Antibody Fv substitutions against a Paenibacillus woosongensis carrier domain-containing protein

The target was a carrier domain-containing protein from Paenibacillus woosongensis, possibly a single domain of it: MDMRRIVLELIEKVLESQNSLNPDENLVDQGLDSIKTIQFIVQLEEKIGITIADDDLLMENFDRIEKIISLIDKNLVK

The starting Fv, numbered sequentially along each chain, was: VH: QVQLQESGPELVKPGASVKISCKASGYDFTNNLDSWVKQSNGKSLEWIGIILDNSPFINYNQKFKGKATLTVDQASSTAYMQLNSLTSEDSAVYYCVRLNLQNQPNGYWGQGTTLTVSS VL: DIVLTQSPSSIYASLGERVTLTCKASQDIRKVLNWFQQKPGKSPKTLIYRASNLADGVPSRFSGGGSGQDYSLTISSLEFEDIGIYYCLQLLALPWTFGGGTRLEIK

Predicted complex (target, then binder):
């Protein structure tokens, strides 16, 4: 399963953007905020079956695709 | 059009607990985020916490952890906030704020609940 | 926590004047800032979202701007109904934090 593709699909769904997501740019500049981040976290945990630790629930951990993927990898290893 | 109706004013003694309700009406309430705000001295605003109505997700402002407990009754479209161990510093107006994650980026505010803690 | 500092704390202005309120954040909040108004005896109402977008039903005399740490709300021509307290709110990060408010009154 391509984790990057899953993350991109969920982010695009949460942003409800008419524009294509640019995966190399900061997500906040593309419409992400803390409300949409909460939406994304809930959908991500349901989709891949992980629970993100409370200490990792910082907006800065979700403002770039590579950060999100690193966070997922951290939680899968445990 | 969403309308949020909070429970009425409360006058309570120090050490007591109170539970403020916030009933929503007007639209279908799938995927709502319920939030609470404290207004002190008619001006100072502080965010208390959030709770989702379709998920076990809850997050508290660290300042209010232990003071406030948030719950939701989906069947009645009602959010609740319980405040414990009341002191005079808890006297304030408390607003519920509801954000519909699908259609409403602006959020809706209740009319406010005045809490007076008096010895 | 992200601190929002509003200035001035109070404005006294005449009908028809141009009024500008400012909100300074303790760090770059990337325009994830709302402005809202609380009229006397009323609950708050959102005016501007994401720094510059006018919320539905808000008169066009209201506008917002800024980026990074520095944001502003402008009322192009003050009307009597604009009396109240104006707050900025950042939604970039939890905990959400508010500015201290700017009270707007008519001379």
């Amino acid at each position: 399963m391509d984790m990057r593709r899953i993350v991109l699909e969920l982010i695009e769904k949460v942003l409800e953007s008419q524009n294509s997501l640019n995966p190399d740019e900061n997500l906040v500049d593309q419409g992400l905020d803390s409300i949409k981040t909460i939406q994304f976290i809930v959908q991500l945990e349901e989709k891949i079956g992980i629970t993100i630790a409370d200490d990792d629930l910082l907006m800065e951990n979700f403002d770039r695709i590579e950060k999100i993927i690193s966070l997922i990898d951290k939680n899968l290893v445990k | 059009q969403v309308q949020l109706q909070e429970s009425g004013p409360e006058l309570v003694k120090p050490g007591a607990s109170v539970k403020i309700s916030c009933k929503a009406s007007g639209y279908d309430f799938t995927n709502n985020l319920d939030s609470w705000v404290k207004q002190s001295n008619g001006k100072s605003l502080e965010w208390i916490g959030i709770i989702l109505d379709n998920s076990p997700f809850i997050n508290y402002n660290q300042k209010f952890k232990g003071k406030a407990t948030l719950t939701v009754d989906q069947a009645s479209s009602t959010a609740y906030m319980q405040l414990n161990s009341l002191t005079s510093e808890d006297s304030a107006v408390y607003y519920c704020v509801r954000l519909n994650l699908q259609n409403q980026p602006n959020g809706y505010w209740g009319q406010g609940t005045t809490l007076t803690v008096s010895s | 926590d992200i601190v929002l500092t509003q200035s001035p704390s109070s404005i006294y202005a005449s009908l028809g004047e141009r009024v500008t309120l400012t909100c300074k954040a303790s760090q770059d909040i990337r325009k994830v800032l709302n402005w809202f108004q609380q009229k006397p005896g009323k609950s708050p109402k959102t005016l501007i979202y994401r720094a510059s977008n006018l919320a539905d039903g808000v008169p066009s005399r209201f506008s917002g701007g800024g980026s990074g740490q520095d944001y502003s709300l402008t009322i192009s021509s003050l009307e009597f109904e604009d009396i109240g307290i104006y707050y900025c709110l950042q939604l970039l990060a939890l905990p959400w934090t508010f500015g201290g408010g700017t009270r707007l009154e008519i001379k």

All structures and binding effects were computed rather than measured, and may be mistaken.

The first design changed light-chain Arg50 to Asp and Trp96 to Asp, and the predicted binding call was a loss against the starting Fv, the initial reference. Arg50 had hydrogen-bonded to the backbone of target Val28 and Leu32, whereas Asp50 found no steady partner, perhaps repelled by nearby target aspartates. Asp96 kept the tryptophan's hydrogen bond to target Ser34 but gave up its packing on Ile35.

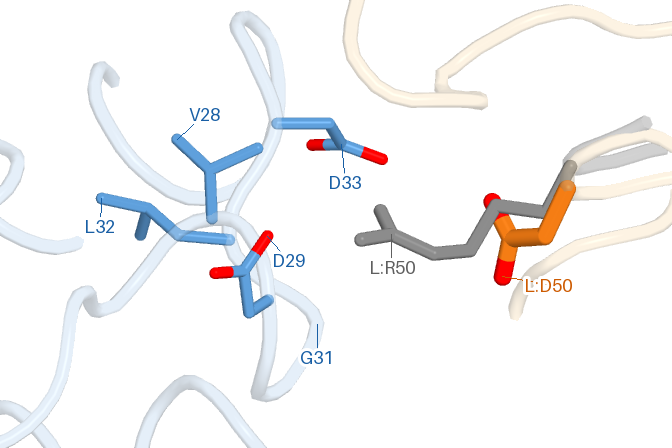
Light-chain Arg50 to Asp beside target Val28, Leu32 and Asp33, with the old side chain gray, the new one orange and target residues blue. Only one of the repeated predictions is pictured each time, with dashes for its possible hydrogen bonds; some don't hold up in repeat predictions, and the text doesn't count them.

For light-chain Arg30 to Leu with Trp96 to Thr, the computed outcome relative to the reference was a large loss. Arg30 had formed a salt bridge with target Asp29, and Trp96 had engaged target Ser34 and Ile35. The variant could not be placed reliably, leaving its new contacts unknown.

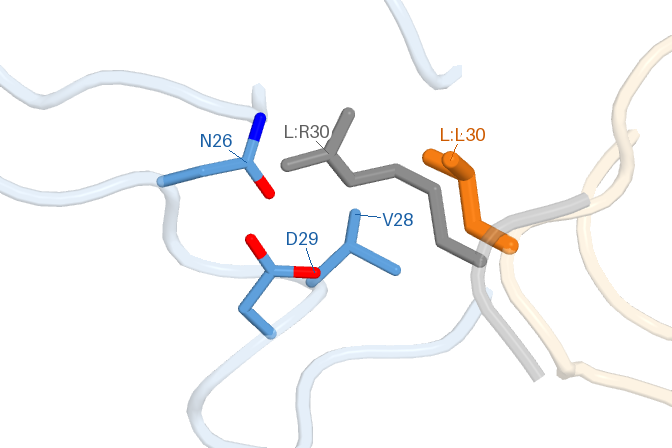
Light-chain Arg30 to Leu, with target Asn26, Val28 and Asp29.

With heavy-chain Leu101 to Met and Gln102 to Tyr applied, predicted binding was enhanced. Met101 kept the leucine's packing on target Gln39, added a backbone hydrogen bond to it and reached Ile38. Gln102 had only grazed target Glu16, while Tyr102 lay against target Gln39 and hydrogen-bonded to Gln43. Fuller coverage of this helix probably helped, and the pair became the reference.

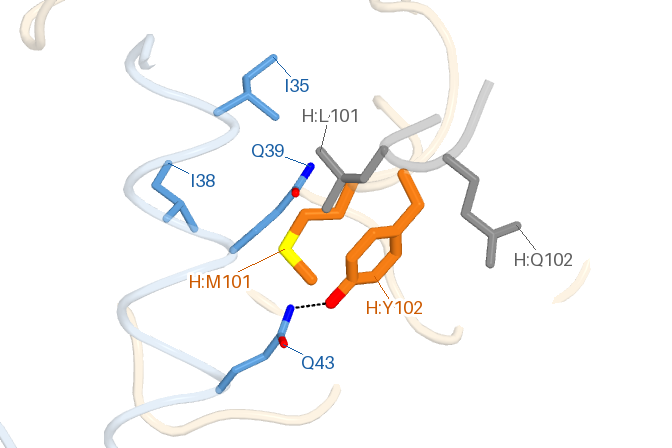
Heavy-chain Leu101 to Met and Gln102 to Tyr, with target Ile38, Gln39 and Gln43.

Once the binder took on heavy-chain Asp34 to Phe and Pro105 to Tyr, its engagement was expected to improve. Neither original residue had a steady target contact. Tyr105 hydrogen-bonded to target Asp33 and packed against Asp33 and Ile35, a mixed patch suited to a ring bearing a hydroxyl. Phe34 stayed off the target, although it could have helped indirectly. Both substitutions were carried forward.

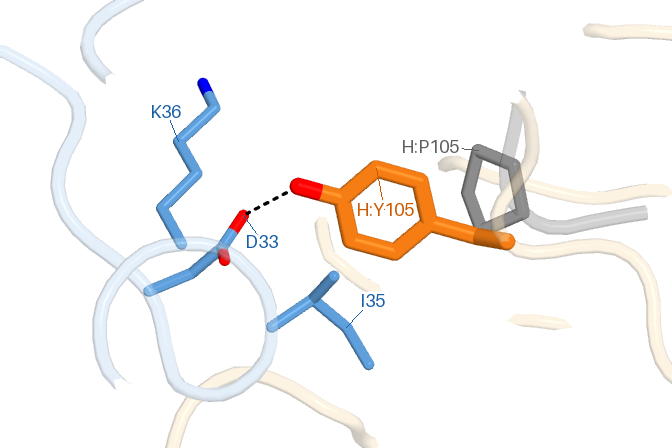
Heavy-chain Pro105 to Tyr, with target Asp33, Ile35 and Lys36.

When heavy-chain Tyr102 to Ser and light-chain Val32 to Tyr were introduced, the modelled verdict was severe impairment. Ser102 traded packing on target Gln39 for a hydrogen bond to Glu16. Tyr32 kept the valine's contact with target Asp33 and added bonds to the backbone of Val28 and Gly31. However, heavy-chain Asn59 and Lys65 lost their links to target Asp54 and Asp55, suggesting that the Fv had shifted.

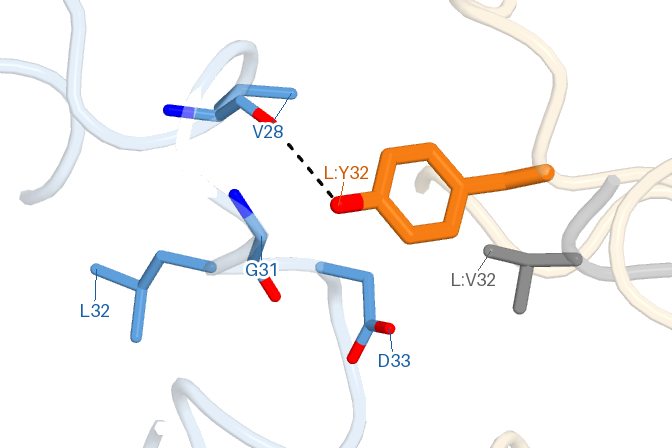
Light-chain Val32 to Tyr, with target Val28, Gly31 and Asp33.

The next mutant carried heavy-chain Leu33 to Met and Ser55 to Asp; predicted binding was essentially preserved. Met33 packed against target Ile38, which leucine had only brushed. Asp55 still touched target Val42 but brought a negative charge near Glu45. The effects may have cancelled, and the reference stayed unchanged.

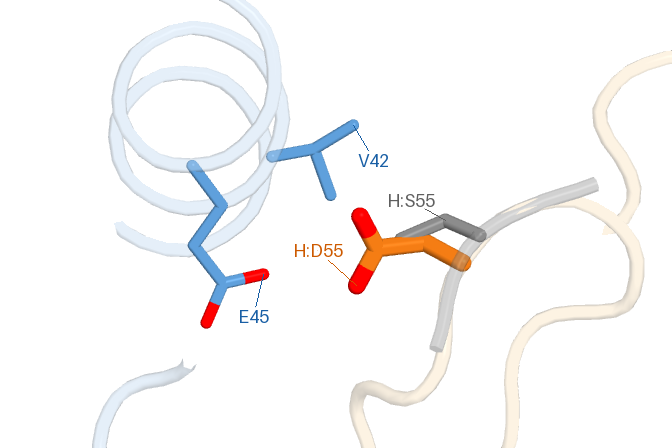
Heavy-chain Ser55 to Asp, with target Val42 and Glu45.

The computed call for heavy-chain Phe57 to Met with light-chain Leu92 to Trp was a loss. Met57 retained the ring's partners, target Ile38, Ile41 and Leu57, and Trp92 spread beyond target Asp33 onto Val28, Gly31 and Leu32. Its light-chain neighbours lost contacts: Leu91 its bond to the backbone of target Ser34, and Ala93 its packing on target Met59. Either a disturbed loop or a poorer methionine fit could have been responsible.

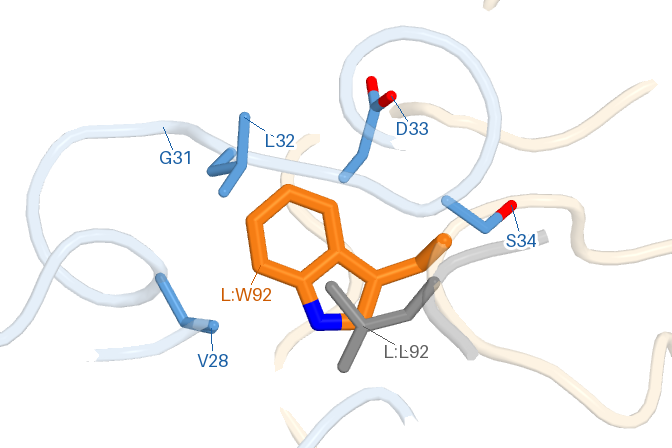
Light-chain Leu92 to Trp, with target Val28 and Gly31 through Ser34.

For light-chain Val32 to Leu and Leu92 to Glu, the predicted outcome against the reference was a loss. The new leucine touched target Asp33 as valine had. Glu92 kept the backbone bond to target Ser34 but stopped packing on Asp33, plausibly because one acid was a poor neighbour for another.

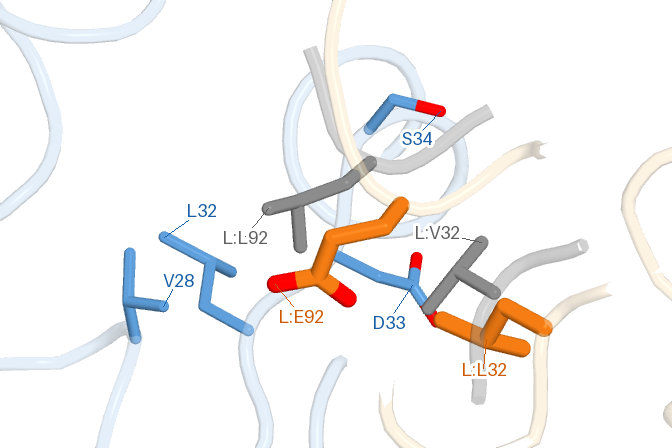
Light-chain Leu92 to Glu and Val32 to Leu, with target Val28, Asp33 and Ser34.

With heavy-chain Asn59 to His and light-chain Trp96 to Met in place, modelled binding was reduced. His59 reproduced the asparagine's hydrogen bond to target Asp54 and its packing on Leu57. Met96 lost both the bond to target Ser34 and the contact with Ile35, making the missing indole the likelier cause.

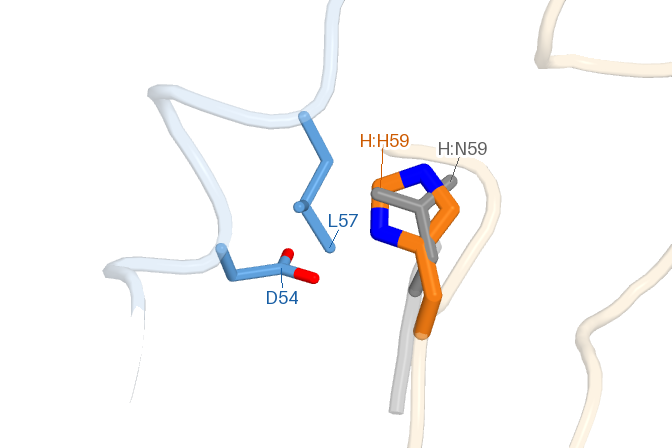
Heavy-chain Asn59 to His, with target Asp54 and Leu57.

When the binder took on heavy-chain Leu52 to Lys and light-chain Leu92 to Asn, its engagement was predicted to stay about the same. Lys52 touched target Val42 instead of Ile38, and Asn92 left target Asp33 while keeping the backbone bond to Ser34. Light-chain Leu91 lost its bond to that serine's backbone, but a new hydrogen bond from heavy-chain Gln104 to target Gln39 may have compensated. Neither substitution was kept.

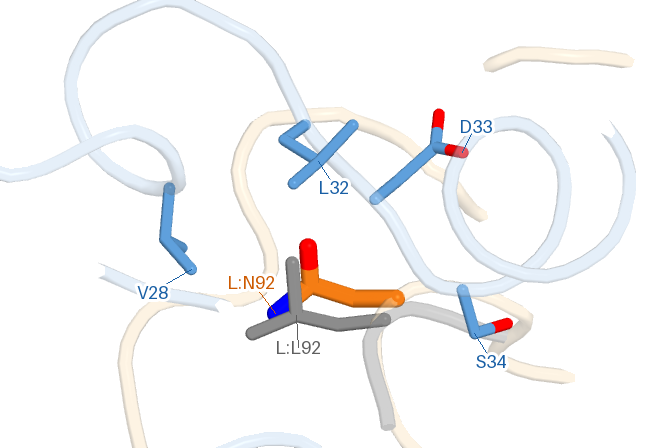
Light-chain Leu92 to Asn, with target Asp33 and Ser34.

On introducing heavy-chain Phe57 to Met and light-chain Leu94 to Asn, the computed verdict was severe impairment. Phe57 had rested on target Ile38, Ile41 and Leu57, while Leu94 had only skimmed target Ser34 and Met59. No dependable model of the complex emerged, so contacts could not explain the drop.

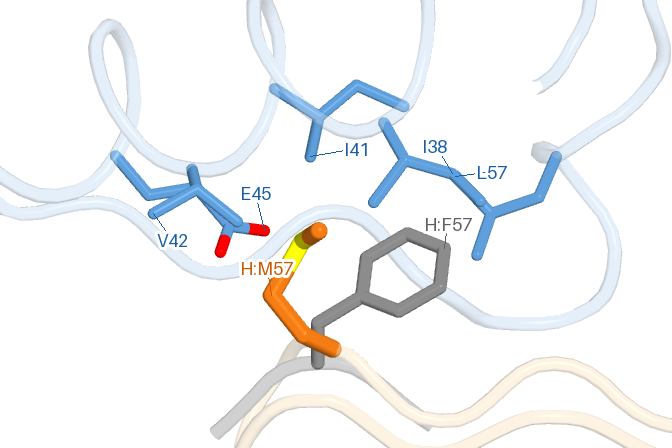
Heavy-chain Phe57 to Met, overlaid on the reference pose, with target Ile38, Ile41 and Leu57.

Another mutant combined light-chain Leu92 to Tyr and Trp96 to Gln; predicted binding was greatly diminished. Tyr92 kept the leucine's contacts and added target Val28, but Gln96 scarcely reached target Ser34 and Ile35. Light-chain Leu91 and Ala93 also lost contacts. The loop may have needed the tryptophan's broad ring to sit well.

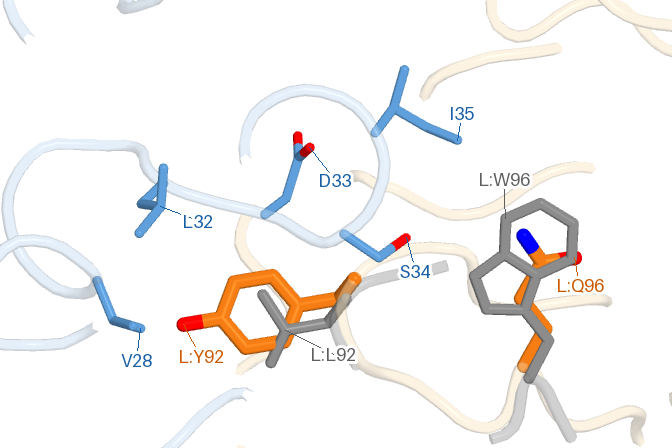
Light-chain Leu92 to Tyr and Trp96 to Gln, with target Val28, Ser34 and Ile35.

The predicted call for heavy-chain Asn103 to Asp with light-chain Arg30 to Tyr was a gain. Tyr30 packed on target Val28 and Asp29 as arginine had, replacing the Asp29 salt bridge with a hydrogen bond and dropping a bond to the Val28 backbone. Heavy-chain position 103 had no steady target contact before or after, so the contacts offered no clear reason for the gain. Both substitutions entered the reference.

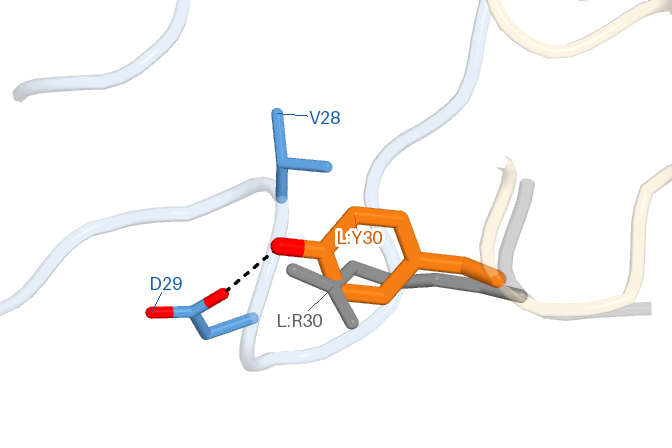
Light-chain Arg30 to Tyr, with target Val28 and Asp29.

For heavy-chain Phe57 to Trp and light-chain Leu91 to Ser, the computed outcome against this new reference was a large loss. Ser91 preserved the leucine's backbone-mediated bonds to target Ser34. Trp57 held target Ile38 and Leu57 but lost Ile41, and heavy-chain Leu52, Ser55 and Asn59 shed contacts too, as though the larger ring had displaced its loop. Light-chain Arg50 gained a salt bridge to target Asp33 but approached the like-charged Lys36.

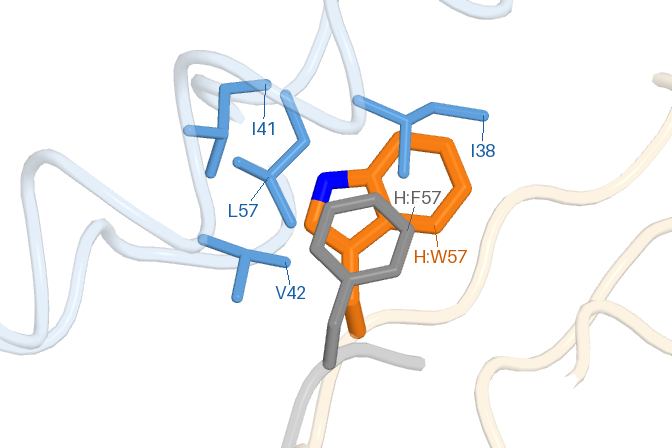
Heavy-chain Phe57 to Trp, with target Ile38, Ile41 and Leu57.

With heavy-chain Pro56 to Ser and light-chain Leu92 to Phe applied, predicted binding was roughly maintained. Ser56 grazed target Val42 and Glu45, where proline had made no steady contact, and Phe92 added packing on target Val28 and Met59. Losses elsewhere, including the bond from heavy-chain Asn59 to target Asp54, may have offset this. The reference was retained.

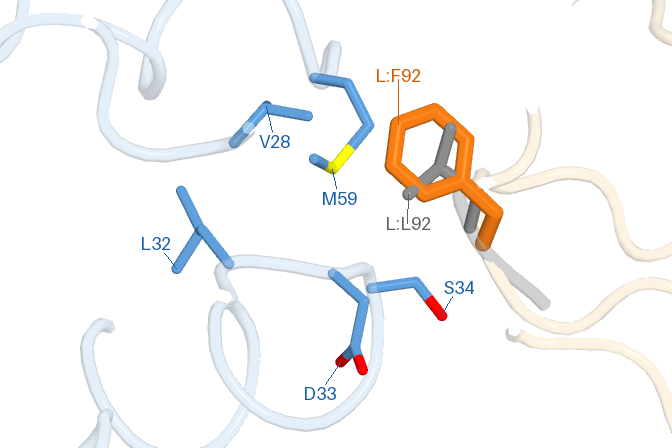
Light-chain Leu92 to Phe, with target Val28, Asp33 and Met59.

The best design therefore carried heavy-chain Asp34 to Phe, Leu101 to Met, Gln102 to Tyr, Asn103 to Asp and Pro105 to Tyr, plus light-chain Arg30 to Tyr. It was predicted to bind far better than the starting Fv, with moderate confidence in its interface: VH: QVQLQESGPELVKPGASVKISCKASGYDFTNNLFSWVKQSNGKSLEWIGIILDNSPFINYNQKFKGKATLTVDQASSTAYMQLNSLTSEDSAVYYCVRLNMYDQYNGYWGQGTTLTVSS VL: DIVLTQSPSSIYASLGERVTLTCKASQDIYKVLNWFQQKPGKSPKTLIYRASNLADGVPSRFSGGGSGQDYSLTISSLEFEDIGIYYCLQLLALPWTFGGGTRLEIK

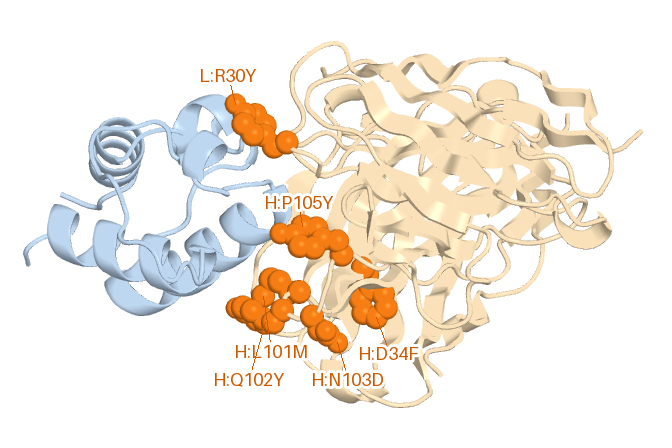
The final complex, with the target pale blue, the binder pale orange and side chains that differ from the start as orange spheres.

Because substitutions came in pairs, preferences at single positions remained inferences. The predictions favored aromatic side chains able to hydrogen-bond where the target mixed polar and nonpolar groups: light-chain Trp96 at target Ser34 and Ile35, heavy-chain Tyr105 at target Asp33 and Ile35, and light-chain Tyr30 at target Val28 and Asp29. They also favored heavy-chain Met101 and Tyr102 against target Gln39, and heavy-chain Phe57 on the hydrophobic patch of target Ile38, Ile41 and Leu57. The backbone of light-chain residues 91 and 92 held target Ser34, while polar Asn59 and basic Lys65 of the heavy chain met the acidic patch at target Asp54 and Asp55.

The predictions disfavored every design that replaced light-chain Trp96, replaced heavy-chain Phe57 or enlarged light-chain Val32, as well as those placing acids at light-chain positions 50 or 92, near the target's aspartates. Extra local contacts were often no advantage when established ones were lost elsewhere.